# Side-chain replacements in a minibinder against DNA-invertase Hin

The target is DNA-invertase Hin from Pseudomonadota.

Target sequence: MATTWGYARTSTSDQLAGLADQIAKLKAAGCDDQSIYQEQVSSMKMEERVQFSKVLAKLTKGDVLVFTSLSRAARSMIHMMEIEAQVSKAGATIRILDLNCDTATPNGRLTFNLFASVATFEREQMLERQAIGIAAAKAEGKYKGRAPTAQAKSAKVLELAAKNLTKQEIADATGMGIASVYRILKAA

Starting binder sequence: MTELQQEALEIRREVFRRIEAKGLALTPEDLAREMKNSSEDLGLTGPSGFDLAFGLVAYMAEMAAAQ

Modelled complex:
Amino acid sequence: MATTWGYARTSTSDQLAGLADQIAKLKAAGCDDQSIYQEQVSSMKMEERVQFSKVLAKLTKGDVLVFTSLSRAARSMIHMMEIEAQVSKAGATIRILDLNCDTATPNGRLTFNLFASVATFEREQMLERQAIGIAAAKAEGKYKGRAPTAQAKSAKVLELAAKNLTKQEIADATGMGIASVYRILKAA
Amino acid sequence: MTELQQEALEIRREVFRRIEAKGLALTPEDLAREMKNSSEDLGLTGPSGFDLAFGLVAYMAEMAAAQ
Repeated sequence: MATTWGYARTSTSDQLAGLADQIAKLKAAGCDDQSIYQEQVSSMKMEERVQFSKVLAKLTKGDVLVFTSLSRAARSMIHMMEIEAQVSKAGATIRILDLNCDTATPNGRLTFNLFASVATFEREQMLERQAIGIAAAKAEGKYKGRAPTAQAKSAKVLELAAKNLTKQEIADATGMGIASVYRILKAA
Repeated sequence: MTELQQEALEIRREVFRRIEAKGLALTPEDLAREMKNSSEDLGLTGPSGFDLAFGLVAYMAEMAAAQ
């Protein structure tokens, strides 16, 4: 017999009303009280989700795991794709209620395959930010008393652009000429 | 719909316009590259991965309705 499992999560802040709302939506989607797992855990500590681990361990072929939104399931699209792989390996499918997305359907499966592109984009952005952070740490730790390198200035420009500052705002914040900011952003 | 979701829809429209114009397959790598380039070219770098996923779901719904 296939089971429709539900998972609800709120942060460790005072958001218990949000948890009750998730549970109500999961019940309306077909989850029995005994098939809903819930916990209070921050998105930064998702690996410590005891109740989520329990529901994953119960999944068998034909089961469905239901979330109210992507942010309740995962901290990022990279993480969401990891969860989907685990659920799929158990022979189960995923429903995301606020997106009306169900991997048991051909359209939902295609949509989730396209989510891999978002996860790839996130990974590339994260790698760029890591490279900037490594360069800045090396400048601080290994070159004390030296002027920042061109790479350190380029890293700061890229960091500020990722935060949606305009080219003029970046120039003002870094003390660089706007042409130099433009050249750095064009080369990226 | 949030402002970031609206920006994600704009990015998505440009991505699929570029994919069609270039005759690219819908591979994760091609989509990710065009998504990055479109976001940067449009100056819309605020949307999260979840906002972009919303845009993809909206696109698929529009294409299904048009067929």

Every structure and every effect on binding described here is predicted by computation, not measured.

## The edge of helix 3 and the start of helix 1

The first candidate, p.Phe54Lys, is predicted to bind far worse than the starting design. Phe54, on binder helix 3, only grazes target Leu99, yet with lysine in its place the binder can no longer be reliably positioned on the target. So faint a contact seems too little to account for the loss. A likelier cause is the new positive charge, which would be costly to shield from water beside a nonpolar surface. The starting design remains the current lead.

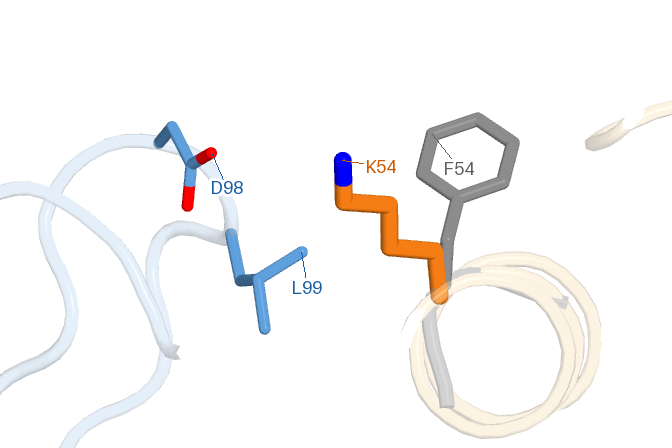
The p.Phe54Lys replacement near target Asp98 and Leu99, with the old side chain in gray, the new one in orange and target residues in blue. Throughout, dashed lines are the polar contacts of just the one model drawn; the discussion ignores those that don't recur across predictions.

The replacement p.Ala8Gly is predicted to boost binding, and this candidate becomes the current lead. Position 8 lies on binder helix 1, and neither alanine nor glycine makes a lasting contact with the target. The differences appear elsewhere: binder Phe54 now rests against target Leu99, while binder Ala32 loses target Ser117 and binder Leu52 loses target Val118. Removing a methyl group may let the helices settle differently, although glycine usually destabilizes a helix and the contacts do not explain the gain.

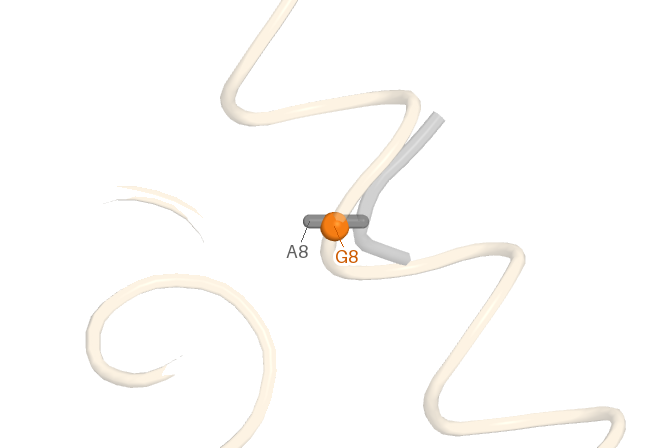
The p.Ala8Gly replacement, with no target residue near enough to be drawn.

## Helix 2 near target Phe121

With p.Ala32Glu, the candidate underperforms the current lead in silico by a wide margin. Ala32 sits on binder helix 2, where its methyl group lies against target Thr120 and Phe121. The glutamate version yields no dependable model of the complex. The site probably has little room for a longer side chain, and a negative charge near target Glu124 could add to the cost. Alanine stays.

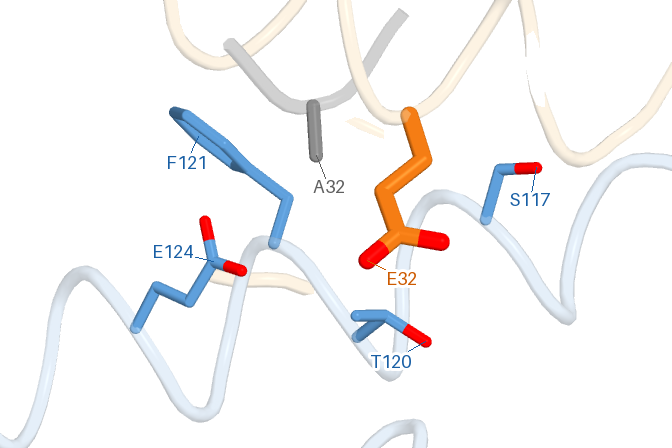
The p.Ala32Glu replacement beside target Ser117, Thr120, Phe121 and Glu124.

At the same position, p.Ala32Trp is predicted to diminish binding sharply and is not kept. The fit of alanine against target Thr120 and Phe121 again gives way to an uncertain binding mode. Tryptophan is uncharged and largely nonpolar, so charge cannot explain both results. What it shares with glutamate is greater size, which suggests that helix 2 approaches the target too closely here to admit a large side chain.

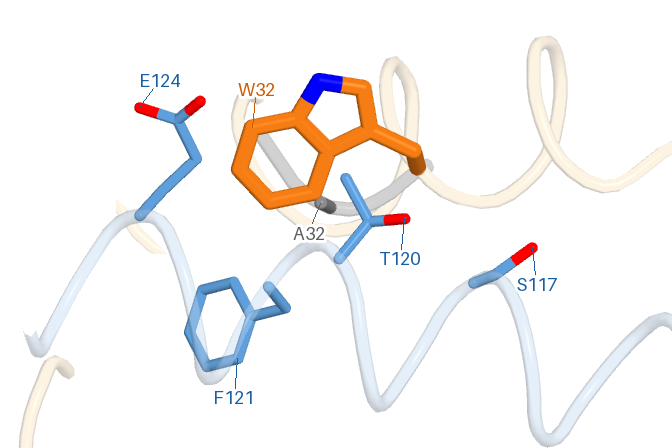
The p.Ala32Trp replacement beside target Ser117, Thr120, Phe121 and Glu124.

One turn along helix 2, p.Met35Ile is predicted to bind better and joins Gly8 in the current lead. Methionine reaches target Ser117, Val118 and Phe121, whereas the shorter, branched isoleucine meets Ser117 and Phe121 but not Val118. Binder Leu52 regains its contact with that valine. In addition, binder Pro28 loses target Ser117, and binder Glu40 is no longer close to the similarly charged target Glu128. The gain could come from a more compact nonpolar side chain, from relief of that repulsion, or from both.

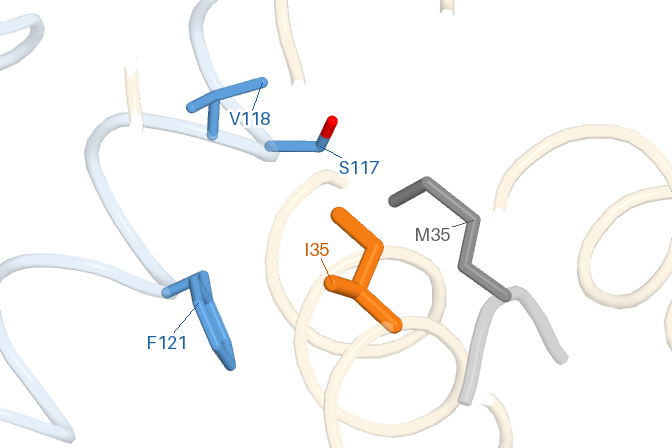
The p.Met35Ile replacement facing target Ser117, Val118 and Phe121.

## Around target Leu99 and Ser117

Made in a lead that now carries Gly8 and Ile35, p.Phe54Lys is predicted to bind much worse. Here binder Phe54 starts out in full contact with target Leu99, and lysine once more leaves the placement of the binder unresolved. Target Asp98 is nearby, but there is no sign that its opposite charge compensates. The same outcome in two backgrounds supports the inference that this nonpolar site is a poor place for lysine, and phenylalanine is retained.

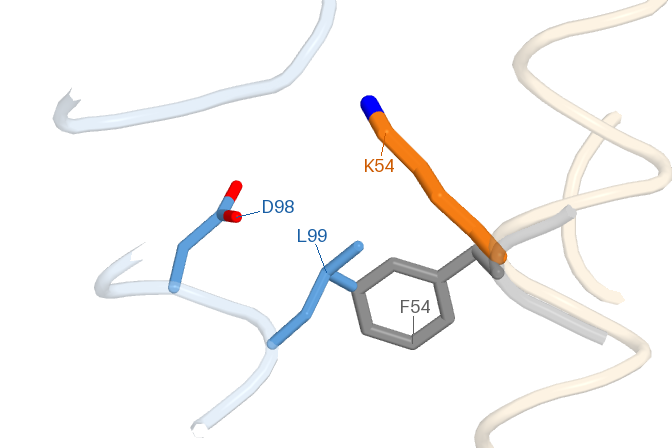
The p.Phe54Lys replacement in the Gly8/Ile35 background, near target Asp98 and Leu99.

The p.Arg12Trp candidate outperforms the current lead in silico and takes its place. From binder helix 1, arginine forms a hydrogen bond to target Ser117. Tryptophan gives up that bond and lays its ring against target Val118. A hydrogen bond open to solvent often adds little, because water can satisfy both partners. Covering nonpolar surface next to the valine plausibly gains more than the lost bond was worth.

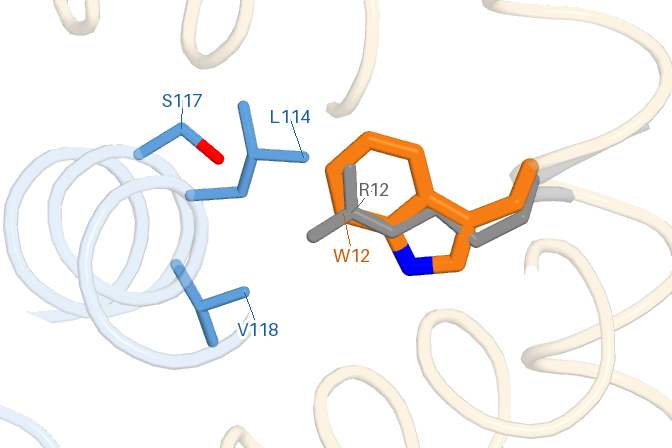
The p.Arg12Trp replacement near target Leu114, Ser117 and Val118.

Predicted binding is essentially unchanged by p.Leu31Ile, so leucine stays. On binder helix 2, both residues lean against target Ser117. The two are isomers that differ in where the chain branches, and the contact with this small, polar target residue appears indifferent to the distinction.

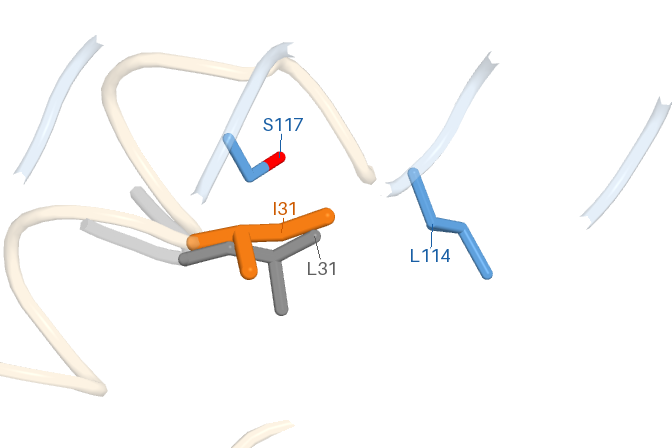
The p.Leu31Ile replacement near target Leu114 and Ser117.

## Helix 3 along target Phe115, and a site on helix 1

The replacement p.Ala53Thr is predicted to diminish binding and is set aside. Ala53, on binder helix 3, nestles against target Met77 and Phe115. Threonine keeps these neighbours and also reaches target Leu70, but the added contact does not translate into a predicted gain. It brings a hydroxyl group among nonpolar side chains with no evident hydrogen-bond partner, and its branching is less suited to a helix. Either feature, or simple crowding, could account for the decline.

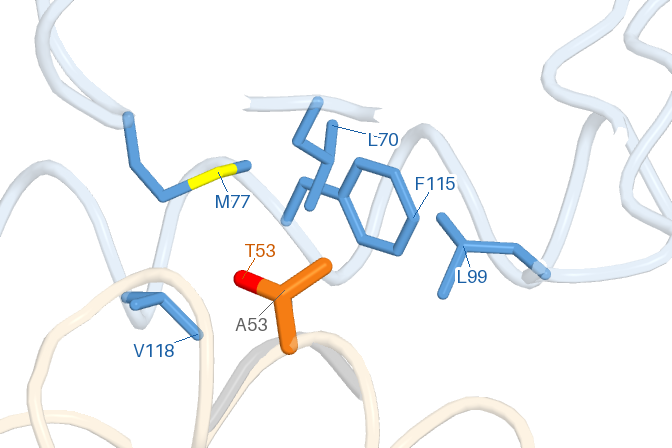
The p.Ala53Thr replacement among target Leu70, Met77, Leu99, Phe115 and Val118.

For p.Glu7Gln, the candidate performs on a par with the current lead in silico and is not adopted. Neither glutamate nor glutamine at this position on binder helix 1 holds a steady contact with the target. Removing a charge away from the interface, while keeping nearly the same shape, would be expected to matter little.

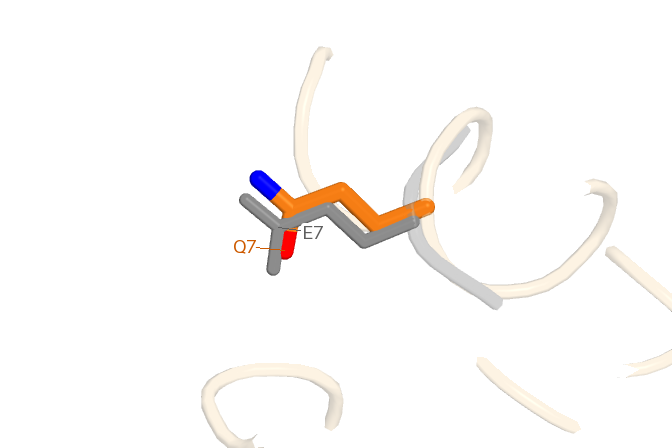
The p.Glu7Gln replacement, which has no target residue within drawing range.

Back on helix 3, p.Val57Ile is predicted to bind about as well as the current lead, which keeps valine. Binder Val57 touches target Leu99 and Phe115, and isoleucine extends that reach to target Cys101 and Thr111. The site evidently has space for another carbon. Valine may already cover the nonpolar surface that matters, which would explain why broader contact brings no clear benefit.

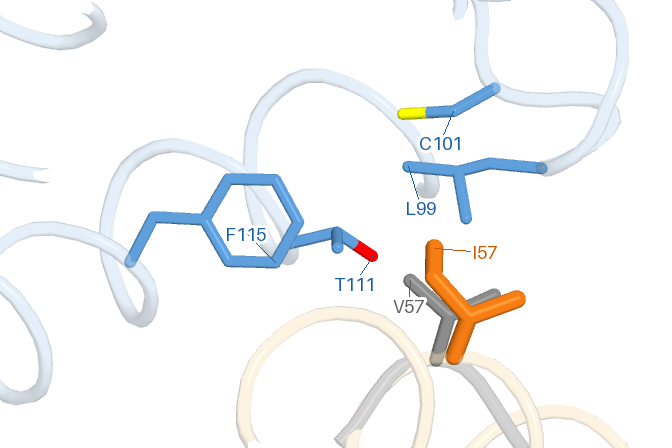
The p.Val57Ile replacement near target Leu99, Cys101, Thr111 and Phe115.

The p.Phe54Leu candidate shows no appreciable shift in predicted binding and is not carried forward. Leucine sits against target Leu99 just as binder Phe54 does. An aromatic ring therefore seems unnecessary here, since an aliphatic side chain supplies an equivalent contact.

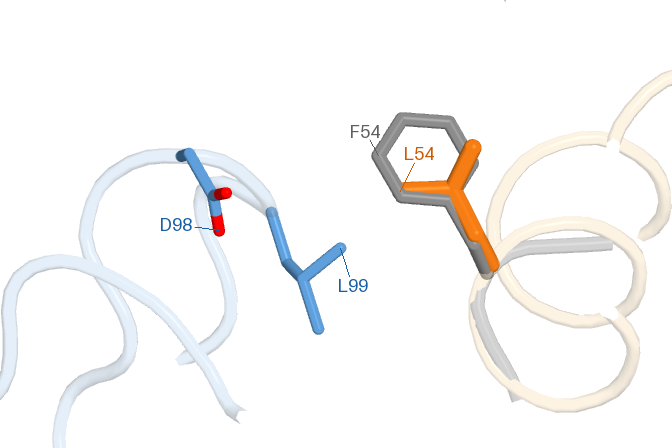
The p.Phe54Leu replacement next to target Asp98 and Leu99.

Trimming the same side chain further, with p.Phe54Ala, also leaves predicted binding about level, and the current lead stands. Alanine only brushes target Leu99, so the fuller contact made by phenylalanine appears to contribute little. This sharpens the reading of the lysine candidates. Large, medium and small nonpolar residues are all tolerated at binder position 54, which points to what lysine introduces, most likely its charge, as the source of the predicted harm.

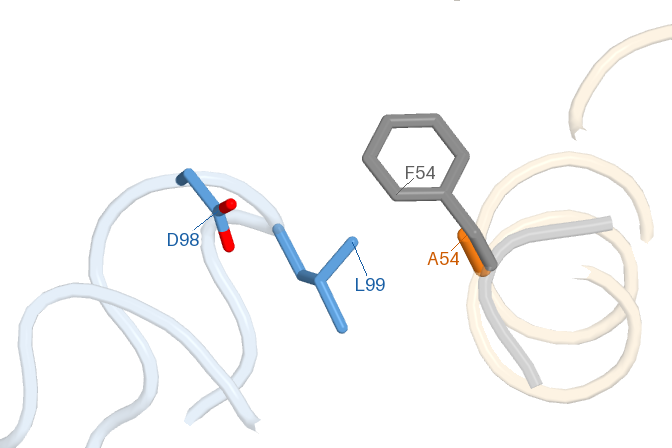
The p.Phe54Ala replacement next to target Asp98 and Leu99.

## Along the rim and across the nonpolar face

With p.Leu31Asn, the candidate is predicted to bind neither better nor worse, and leucine remains. Asparagine preserves the contact that binder Leu31 makes with target Ser117 and adds a hydrogen bond to it. The new bond may merely repay the cost of drawing a polar group out of water. Taken with the isoleucine result, this suggests that position 31 accepts medium-sized side chains of either polar or nonpolar character.

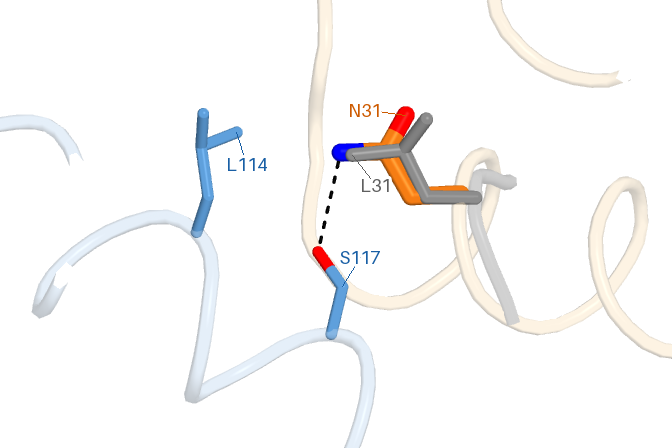
The p.Leu31Asn replacement near target Leu114 and Ser117.

The p.Gly49Glu candidate underperforms in silico and is dropped. Gly49, on binder helix 3, makes only glancing contact with target Met77, Val118 and Glu122. Glutamate presses against Met77 and Glu122, bringing its negative charge close to that of the target glutamate. Repulsion is the likely cause of the decline, although added bulk at a site that held no side chain may also contribute.

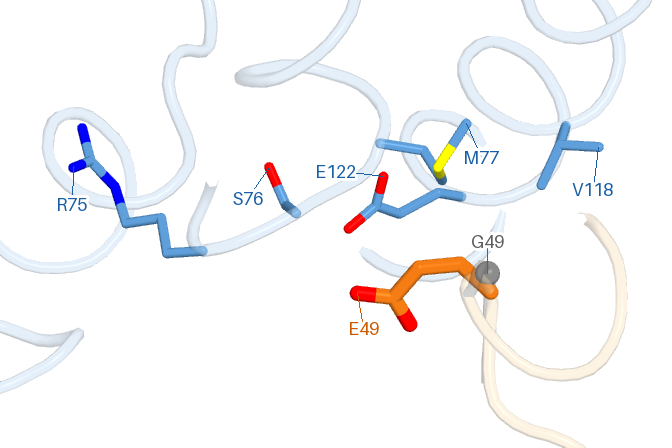
The p.Gly49Glu replacement near target Arg75, Ser76, Met77, Val118 and Glu122.

Further along helix 3, p.Leu56Val has little effect on predicted binding, and the current lead keeps leucine. Both binder residues lie against target Leu114 and Phe115. Valine is shorter but still nonpolar and still reaches the same partners, so this part of the surface seems to allow some variation in size.

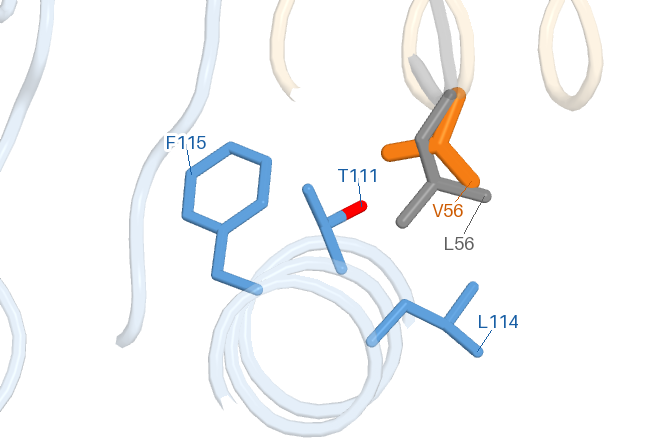
The p.Leu56Val replacement facing target Thr111, Leu114 and Phe115.

The replacement p.Pro28Tyr roughly matches the current lead in silico and is not taken up. Pro28, near the start of binder helix 2, rests on target Ala116. Tyrosine keeps that contact and stretches to target Asn113. The ring probably lies at the rim of the interface, where there is room for it but little nonpolar surface to cover.

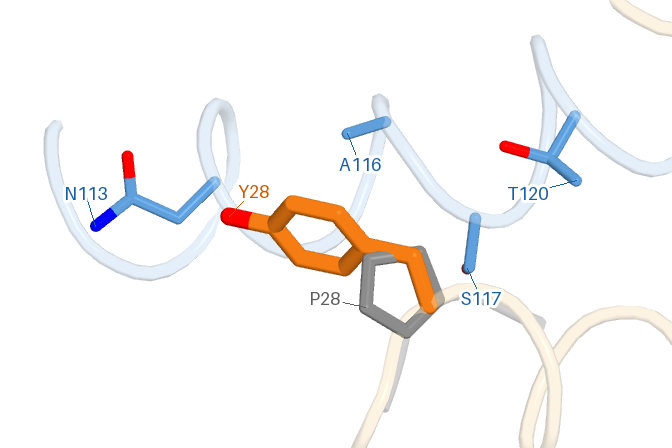
The p.Pro28Tyr replacement near target Asn113, Ala116, Ser117 and Thr120.

## The resulting design

The best design overall is p.Ala8Gly/p.Arg12Trp/p.Met35Ile. It is predicted to bind far better than the starting design, and its interface is modelled with confidence.

Final binder sequence: MTELQQEGLEIWREVFRRIEAKGLALTPEDLAREIKNSSEDLGLTGPSGFDLAFGLVAYMAEMAAAQ

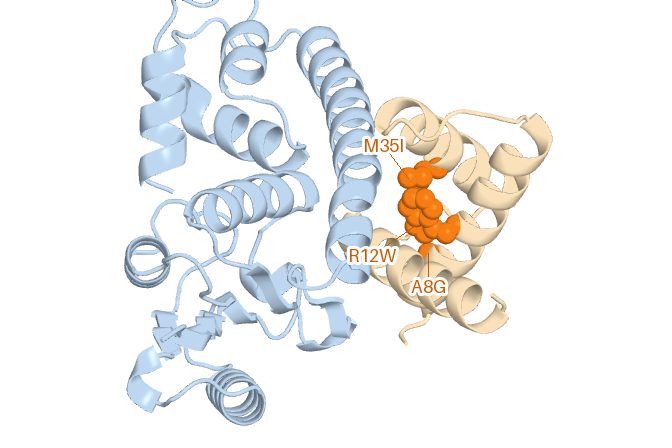
The whole final complex, with the target in pale blue, the binder in pale orange and the side chains that differ from the start as orange spheres.

## What the predictions favor at this target

The predictions favor a largely nonpolar binder face laid over the target helix that carries Leu114, Phe115, Val118 and Phe121. From binder helix 3, Phe50 meets target Leu70, Ser71 and the stretch from Arg75 to Met77, while Leu52 covers target Val118 and Phe121. Binder Ala53, Leu56 and Val57 surround target Phe115, and binder Met60 reaches target Leu110, Thr111 and Leu114. From helix 2, binder Ala32, Ile35 and Lys36 gather around target Phe121. Binder positions 36, 50, 52 and 60 are not varied, so their importance is inferred from contacts alone.

Among the residues tried, the models prefer tryptophan at binder position 12, against target Val118, and the compact isoleucine at 35. They also prefer glycine at 8, for reasons the contacts leave unclear. Small residues are favored where the chains come close: alanine at 32 and 53, and glycine at 49. Binder positions 54, 56 and 57 accept each nonpolar alternative tried, and positions 7, 28 and 31 also show latitude.

The changes to avoid, according to these predictions, are a large side chain at binder position 32, lysine at 54, threonine in the nonpolar pocket at 53, and a negative charge at 49 beside target Glu122. Extra contacts or a new hydrogen bond do not by themselves raise predicted binding. The models favor side chains whose size and polarity match the patch of target they face.